# Fitting an antibody to MTH_811

A single tyrosine draws side chains from both antibody chains at this mostly helical site on MTH_811, a UPF0305 protein from Methanothermobacter thermautotrophicus. The binder is an antibody Fv. Every structure and outcome here reflects a computer model's view of the interface, not a laboratory measurement.

Target sequence: MKGSDALIMALRNMAATLGVYDLMEVRVFLERSCRFVQERYRAIYVDAYMSMVVDSVLDLKAGFSGTPEMDDARYSLRDALKRLDEINAPTIVGLTVLYRTYVKGEPLHPPGTPFPGGFEVEKKDGVHYCPVKDKQSDNPEALCDICIARQSPLP

Starting design: VH: EVQLLESGGVLVQPGGSLRLSCAASGFTFSSYSMTWVRQAPGKGLEWVSGITGRGGRTGYADSVKGRFTISRDNSKNTLYLQMNSLKGEDTAVYYCAKEGEWPRKERKSYFDYWGQGTLVTVSS VL: DIQMTQSPSSLSASVGDSITITCRASQSIYSVLNWYQQKPGKAPNLLIYAASSLQSGVPSRFSGSGSGTDFTLTIRTLQPEDFATYYCLQQYIHPQTFGPGTVVDFR

Folding the sequences together gives this model.
């Protein structure tokens, strides 16, 4: 509770410094991370990701935030920061990941985000399910380990 | 009302140095990325350099990288362009411009404001 | 770096004509493209951002379309004040790059 208030304030202070050039950093990051997305879905995936980043930063600039829920995080904050540093994530990506994970308690991909095969991130009984979480274990730049979503129970 | 006023354009010799200034008013200067764009006489527009609101990121055109330095002083609402090792091809009108605001869910427009320009002439 | 080209380099048109100017990027820039108008002796003005979004205060006879690598600026019912040079700009990644411009002259 007290630590989450400090995190929110730090994220707001960081967001105040972000501008359109930081969106270019997200695009560079996506160019390298999207190579694991099937070509015919990349445009939709990039658009969804960019919208998620823009909206997260907008929330922080406006002072809106969800009720923090740090106890549900699969990674400690310290370990998440370490992981982000290991992949050399842009500051804006790191900020978005921390906001979604530790403040909003939402997956890195919002429900309805399209994935190959027509699958989407789903929310069922308060739990978010990602169709591709387990498939990303071989992607060194994936942030799925930090994401609160669980693997979808597909047949 | 947004106002941008460039100054410092003069005649200089090749190899010389010059610092341009852009005085800004009518908006929260530190919240916006700022840009220098130049136009040689009779030629098209060339993006030169840009800097984020708090100065954390900069970008440069290949033609000026290593010779020009963009900076800002947010306490003075002023954008700068330090130009070193000037060449004849740097002769141009230099514009400063305010880049767009962060996108909003209900508004997707940018405001785009340019100064009047200041002429830099690099000649023997 | 992303190369931008424009076509045509110049054109002559009459009041009331509809004209089309094209811009091509050397790689996909999705929809991160702006169009600017510049009259002689003046700073440029933004017309279109995000490929198709009309800037506030710009007449509705201007429109933009396209995504990926191919983009179009259309001016319907050309007016006398539309004589100018038109530039596209990609803001997808640094360095930002302008197209070479299209000069629109009255016939």
């Amino acid at each position: 509770m007290k630590g989450s208030d400090a995190l929110i304030m730090a994220l707001r202070n960081m967001a105040a410094t972000l501008g359109v050039y930081d969106l270019m950093e997200v695009r560079v990051f996506l160019e390298r991370s999207c190579r694991f997305v099937q070509e015919r879905y990349r445009a939709i995936y990039v658009d969804a990701y960019m919208s998620m980043v823009v909206d997260s930063v907008l929330d922080l600039k406006a002072g809106f935030s969800g009720t923090p829920e740090m106890d549900d995080a699969r990674y400690s904050l310290r370990d998440a920061l370490k992981r982000l540093d290991e992949i050399n994530a842009p500051t804006i990506v790191g900020l978005t990941v921390l906001y979604r994970t530790y403040v909003k308690g939402e997956p890195l991909h919002p429900p309805g985000t399209p994935f190959p095969g027509g699958f989407e991130v789903e929310k069922k009984d308060g739990v978010h399910y990602c169709p591709v979480k387990d498939k990303q274990s071989d992607n060194p730049e994936a942030l799925c380990d930090i994401c609160i979503a669980r693997q979808s129970p597909l047949p | 009302e947004v106002q941008l006023l460039e100054s410092g354009g003069v005649l200089v010799q090749p190899g010389g140095s010059l610092r341009l200034s852009c005085a800004a008013s009518g908006f929260t200067f530190s919240s916006y990325s700022m840009t220098w764009v130049r136009q040689a006489p009779g030629k098209g527009l060339e993006w030169v350099s840009g800097i984020t609101g708090r100065g954390g990121r900069t970008g440069y055109a290949d033609s000026v990288k290593g010779r020009f330095t963009i900076s800002r002083d947010n306490s003075k609402n002023t954008l700068y362009l330090q130009m070193n090792s000037l060449k004849g091809e740097d002769t141009a009108v230099y514009y400063c411009a305010k880049e767009g605001e962060w996108p909003r869910k209900e508004r997707k427009s940018y405001f785009d404001y340019w100064g009047q320009g200041t002429l830099v002439t690099v000649s023997s | 770096d992303i190369q931008m080209t424009q076509s045509p380099s110049s054109l002559s048109a009459s009041v009331g004509d509809s004209i089309t100017i094209t811009c091509r990027a050397s790689q996909s820039i999705y929809s991160v493209l702006n169009w600017y108008q510049q009259k002689p002796g003046k700073a440029p003005n933004l017309l279109i951002y995000a490929a198709s979004s009309l800037q506030s205060g710009v007449p509705s006879r201007f429109s933009g379309s396209g995504s990926g690598t191919d983009f179009t600026l259309t001016i319907r019912t050309l007016q006398p004040e539309d004589f100018a040079t038109y530039y596209c700009l990609q803001q997808y990644i640094h360095p930002q790059t302008f197209g070479p411009g299209t000069v629109v002259d009255f016939r």

Binder residues carry H: for the heavy chain or L: for the light chain, while target residues, such as that tyrosine, Y21, have no prefix. Numbering runs sequentially along each chain and follows no antibody scheme. Each mutant is compared with its parent, the best design so far.

## 1. L:Y92Q

In CDR-L3, L:Y92 lies against R27, hydrogen-bonds to it through the backbone, and also bonds to E31. What happens with glutamine here?

Predicted binding is essentially unchanged, and the parent stays. Glutamine only grazes M24, R27 and E31, which suggests that the tyrosine's contacts are dispensable.

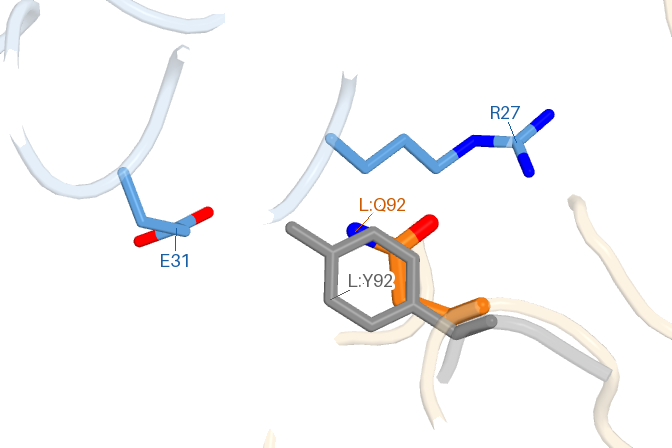
L:Y92Q beside R27 and E31, with the old side chain gray, the new one orange and target residues blue. Throughout, dashed lines are the polar contacts of just the one model drawn; the text follows the consensus of the predictions, so the two can differ.

## 2. L:H94T

L:H94, in the same loop, rests on Y21 and M24. How does threonine compare?

This mutant is predicted to bind better and becomes the parent. Threonine keeps both contacts, while framework residue H:W47 now meets Y21 and H:P103 meets L23. The smaller side chain may let the heavy chain settle closer.

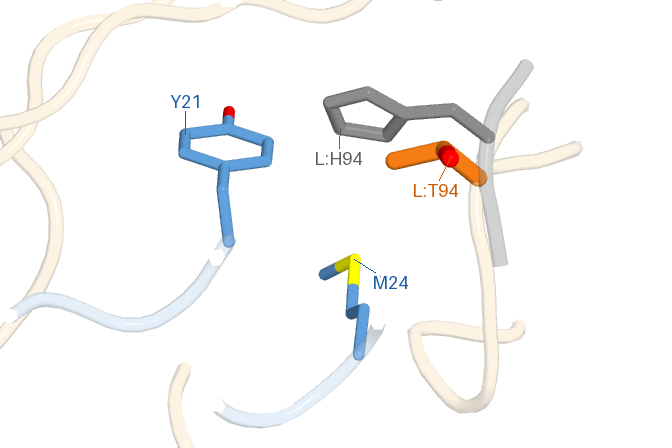
L:H94T with target residues Y21 and M24.

## 3. H:S33L

H:S33 in CDR-H1 sits against Y21. What does leucine do in its place?

Predicted binding is sharply reduced, so serine stays. The model cannot place this mutant reliably, leaving no contacts to interpret. Leucine may be too bulky for the space beside Y21.

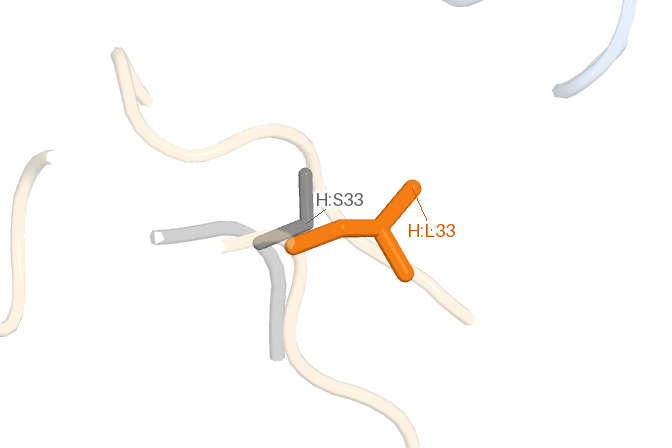
H:S33L, with the parent overlaid on the mutant's pose.

## 4. H:T52Q

H:T52 in CDR-H2 also touches Y21. What follows from the longer glutamine?

The substitution is predicted to diminish binding and is dropped. Glutamine trades Y21 for contact and a hydrogen bond with D22, and hydrogen bonds elsewhere rearrange. Its length probably disturbs the fit by more than the new bond repays.

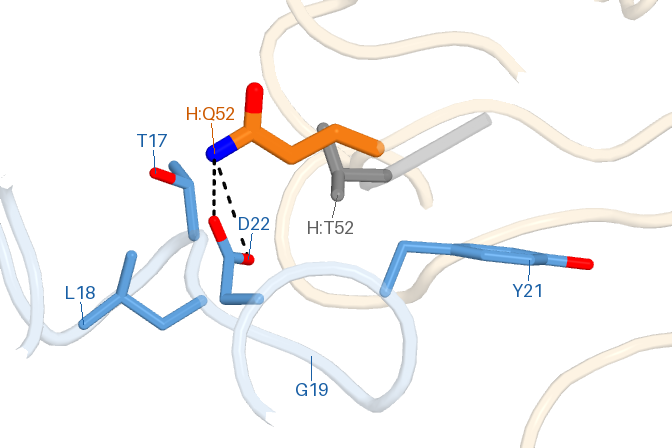
H:T52Q among T17, L18, G19, Y21 and D22.

## 5. L:Q91W

The backbone of L:Q91 in CDR-L3 hydrogen-bonds to R27. How does tryptophan fare here?

The mutant is predicted to bind far worse, and glutamine is retained. No dependable arrangement of the complex emerges. One possibility is that the large ring crowds the interface and displaces the loop's backbone.

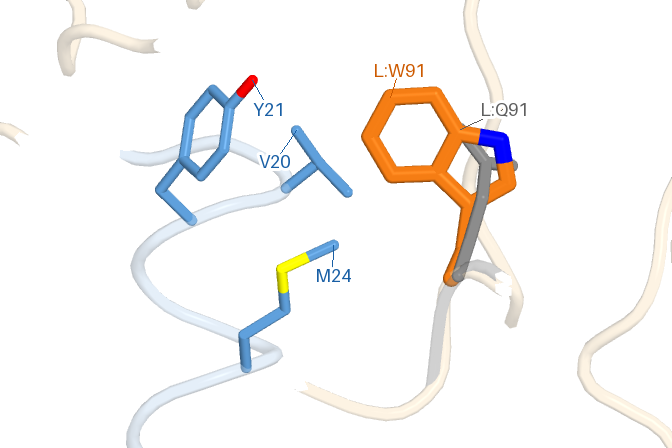
L:Q91W near V20, Y21 and M24.

## 6. H:T52S

The parent still has H:T52 against Y21. What if serine replaces it?

Predicted binding is improved, and the substitution is carried forward. Serine only brushes T17, Y21 and D22, but neighboring H:G53 gains a backbone-to-backbone hydrogen bond with T17. H:E99 switches its bond from Y21 to the backbone of V20, though it does so with H:T52Q too. The two mutants suggest that a small residue here lets CDR-H2 approach T17.

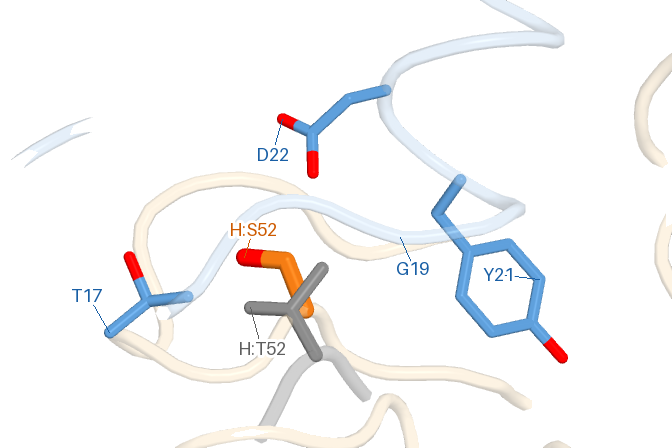
H:T52S with T17, G19, Y21 and D22.

## 7. L:Q96K

In this parent, L:Q96 of CDR-L3 hydrogen-bonds to Y21 and leans on M24. What is the effect of lysine?

It is predicted to diminish binding greatly, and the parent stands. The modelled complex is too uncertain to show why. Burying a positive charge beside an aromatic ring and a methionine would plausibly be costly.

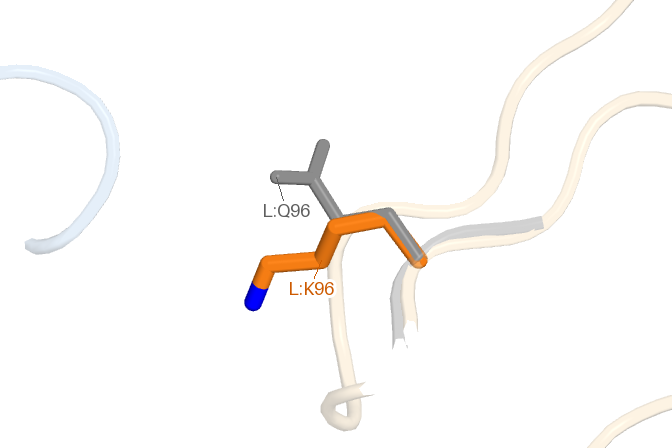
L:Q96K, with the parent superimposed on the mutant's pose.

## 8. H:R57Y

H:R57 in CDR-H2 lies against E25 and forms a salt bridge with it. What does tyrosine change?

Predicted binding stays about level, so arginine remains. Tyrosine cannot form the salt bridge but touches both Y21 and E25, so added packing may offset the lost charge pair.

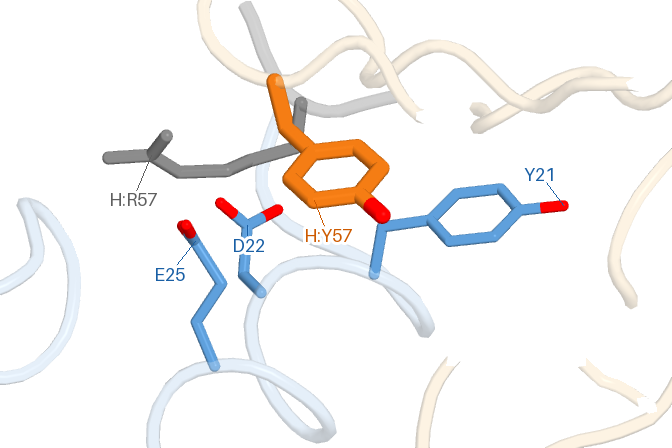
H:R57Y beside Y21, D22 and E25.

## 9. H:R54H and L:Q96M

H:R54 in CDR-H2 touches T17, while L:Q96 bonds to Y21 and contacts M24. What happens when they become histidine and methionine, respectively?

The pair is predicted to boost binding, and both pass into the new parent. Histidine contacts T17 and D22, with a backbone-to-backbone hydrogen bond to T17 and another hydrogen bond to D22. Methionine nestles against V20, Y21 and M24, a largely nonpolar patch that should suit it. Neither substitution is tested alone, so the credit cannot be divided.

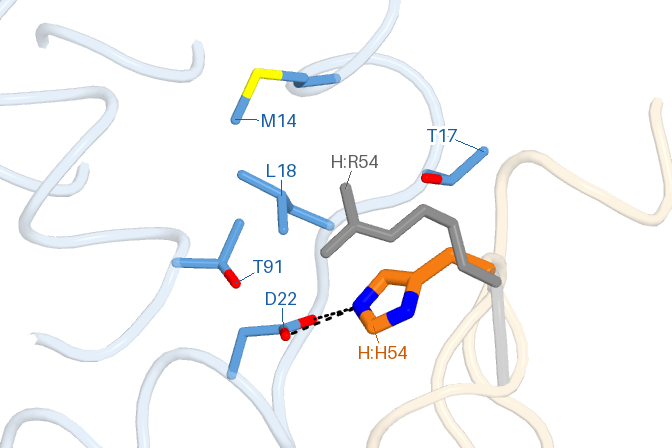
H:R54H among M14, T17, L18, D22 and T91.

## 10. H:S33T

H:S33 still abuts Y21. How does threonine, one methyl group larger, compare?

The mutant is predicted to bind worse and is set aside. Threonine still touches Y21, but L:T94 loses Y21 and M24, and H:H54 no longer packs against D22. Taken with the leucine result, this suggests little spare room at this position.

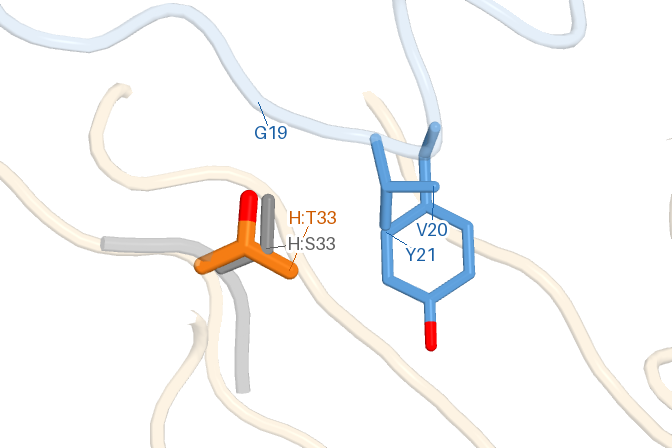
H:S33T with G19, V20 and Y21.

## 11. H:K108Y

H:K108 in CDR-H3 makes only glancing contact with D47. What comes of placing tyrosine there?

Predicted binding hardly moves, and the parent is kept. Tyrosine reaches V20 and R27, and H:R107 gains a salt bridge to D47, but H:R104 and H:R107 give up some contact with D55. The gains and losses may cancel.

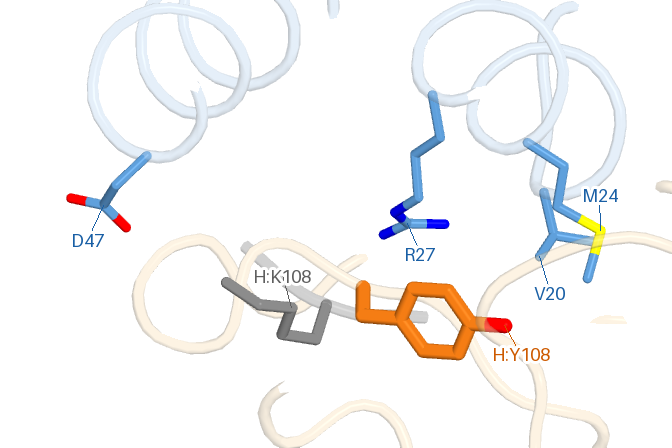
H:K108Y near V20, M24, R27 and D47.

## 12. H:H54M and L:I93Y

H:H54 bonds to T17 and D22, whereas L:I93 in CDR-L3 just skims M24 and R27. How do methionine and tyrosine fare in their respective places?

The mutant is predicted to bind about as well as the parent, and neither substitution is kept. Methionine touches T17 without the histidine's hydrogen bonds, and H:W47 and H:R57 lose Y21. Tyrosine lies along R27, V28 and E31 and bonds to E31, perhaps compensating.

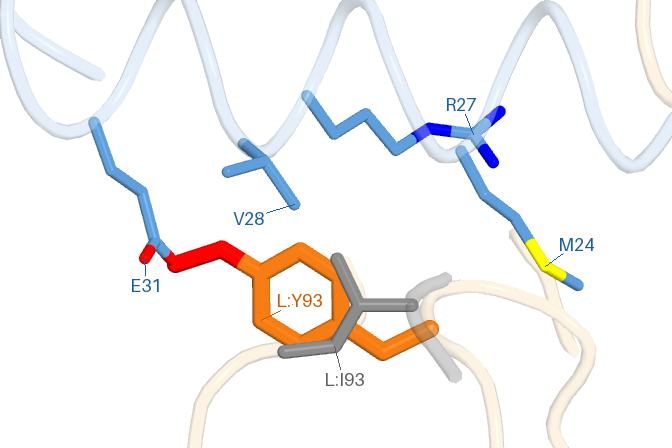
L:I93Y with M24, R27, V28 and E31.

## 13. H:H54K and L:Y92W

H:H54 holds T17 and D22, and L:Y92 meets R27 through packing and a backbone hydrogen bond. What if the first becomes lysine and the second tryptophan?

Predicted binding is about the same, so the parent stays. Lysine scarcely reaches T17. Tryptophan preserves the R27 contacts and extends to V46 and M50, which may balance the loss in CDR-H2.

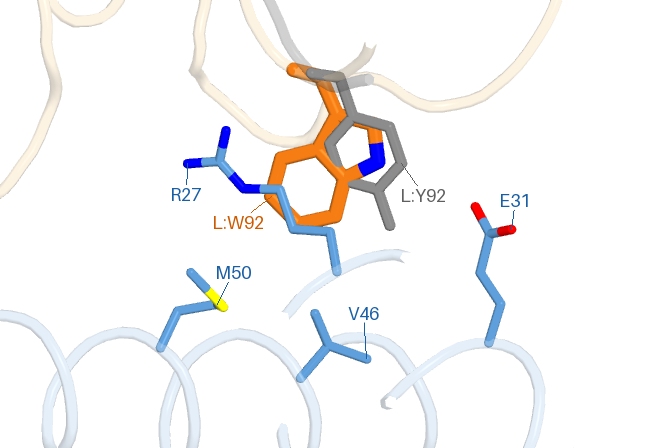
L:Y92W beside R27, E31, V46 and M50.

## 14. H:R57K

H:R57 now touches Y21 as well as its salt-bridge partner E25. How does lysine compare?

The substitution leaves predicted binding essentially unchanged and is not adopted. Lysine keeps the salt bridge but loses Y21, the reverse of tyrosine's trade. The position appears tolerant of different side chains that reach E25.

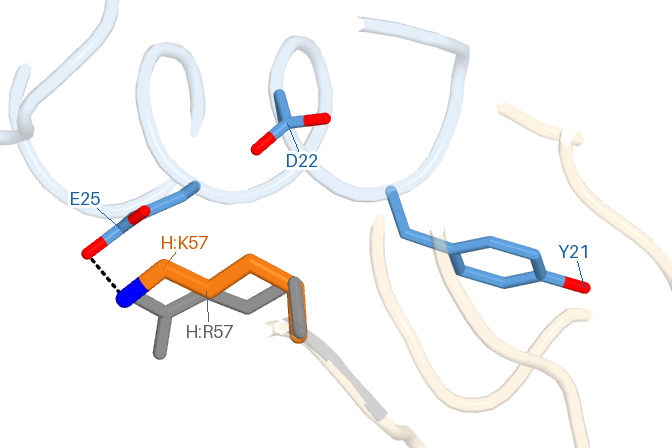
H:R57K with Y21, D22 and E25.

## What this target wants

The best design is mutant 9, carrying H:T52S, H:R54H, L:H94T and L:Q96M. It is predicted to bind far better than the starting design, and its interface is modelled with moderate confidence.

Final design: VH: EVQLLESGGVLVQPGGSLRLSCAASGFTFSSYSMTWVRQAPGKGLEWVSGISGHGGRTGYADSVKGRFTISRDNSKNTLYLQMNSLKGEDTAVYYCAKEGEWPRKERKSYFDYWGQGTLVTVSS VL: DIQMTQSPSSLSASVGDSITITCRASQSIYSVLNWYQQKPGKAPNLLIYAASSLQSGVPSRFSGSGSGTDFTLTIRTLQPEDFATYYCLQQYITPMTFGPGTVVDFR

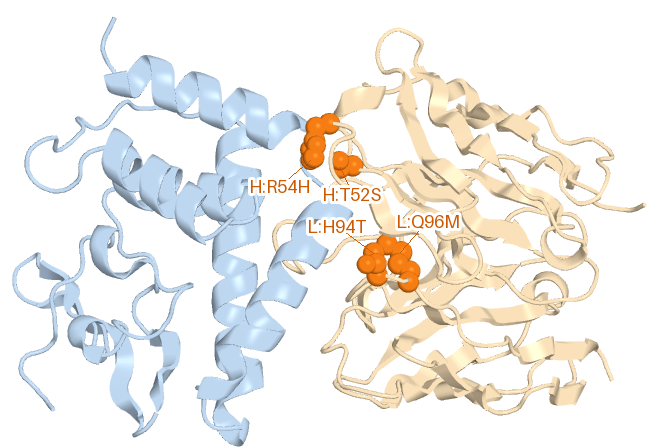
The whole final complex, with the target pale blue, the binder pale orange and side chains that differ from the start as orange spheres.

The predictions favor a close-fitting pocket around Y21, with hydrogen bonds from H:T35 and H:W47. Nearby they prefer small side chains: serine at H:33 and H:52, and threonine at L:94. They also favor, as a pair, nonpolar L:M96 against V20, Y21 and M24, and hydrogen-bonding H:H54 against T17 and D22.

Beyond the pocket, aromatic H:W102 covers G19, L23, V54, V57 and L58. Positively charged H:R104 and H:R107 pair with D55, and H:R104 with D59 too, though none of these three positions is varied. The backbones of L:Q91 and L:Y92 hold R27.

H:57 and L:92 tolerate the alternatives tried, and added aromatic contacts at H:108 or L:93 bring no net predicted gain in these mutants. The predictions argue against enlarging H:S33, a long side chain at H:52, a bulky ring at L:91 and a positive charge at L:96.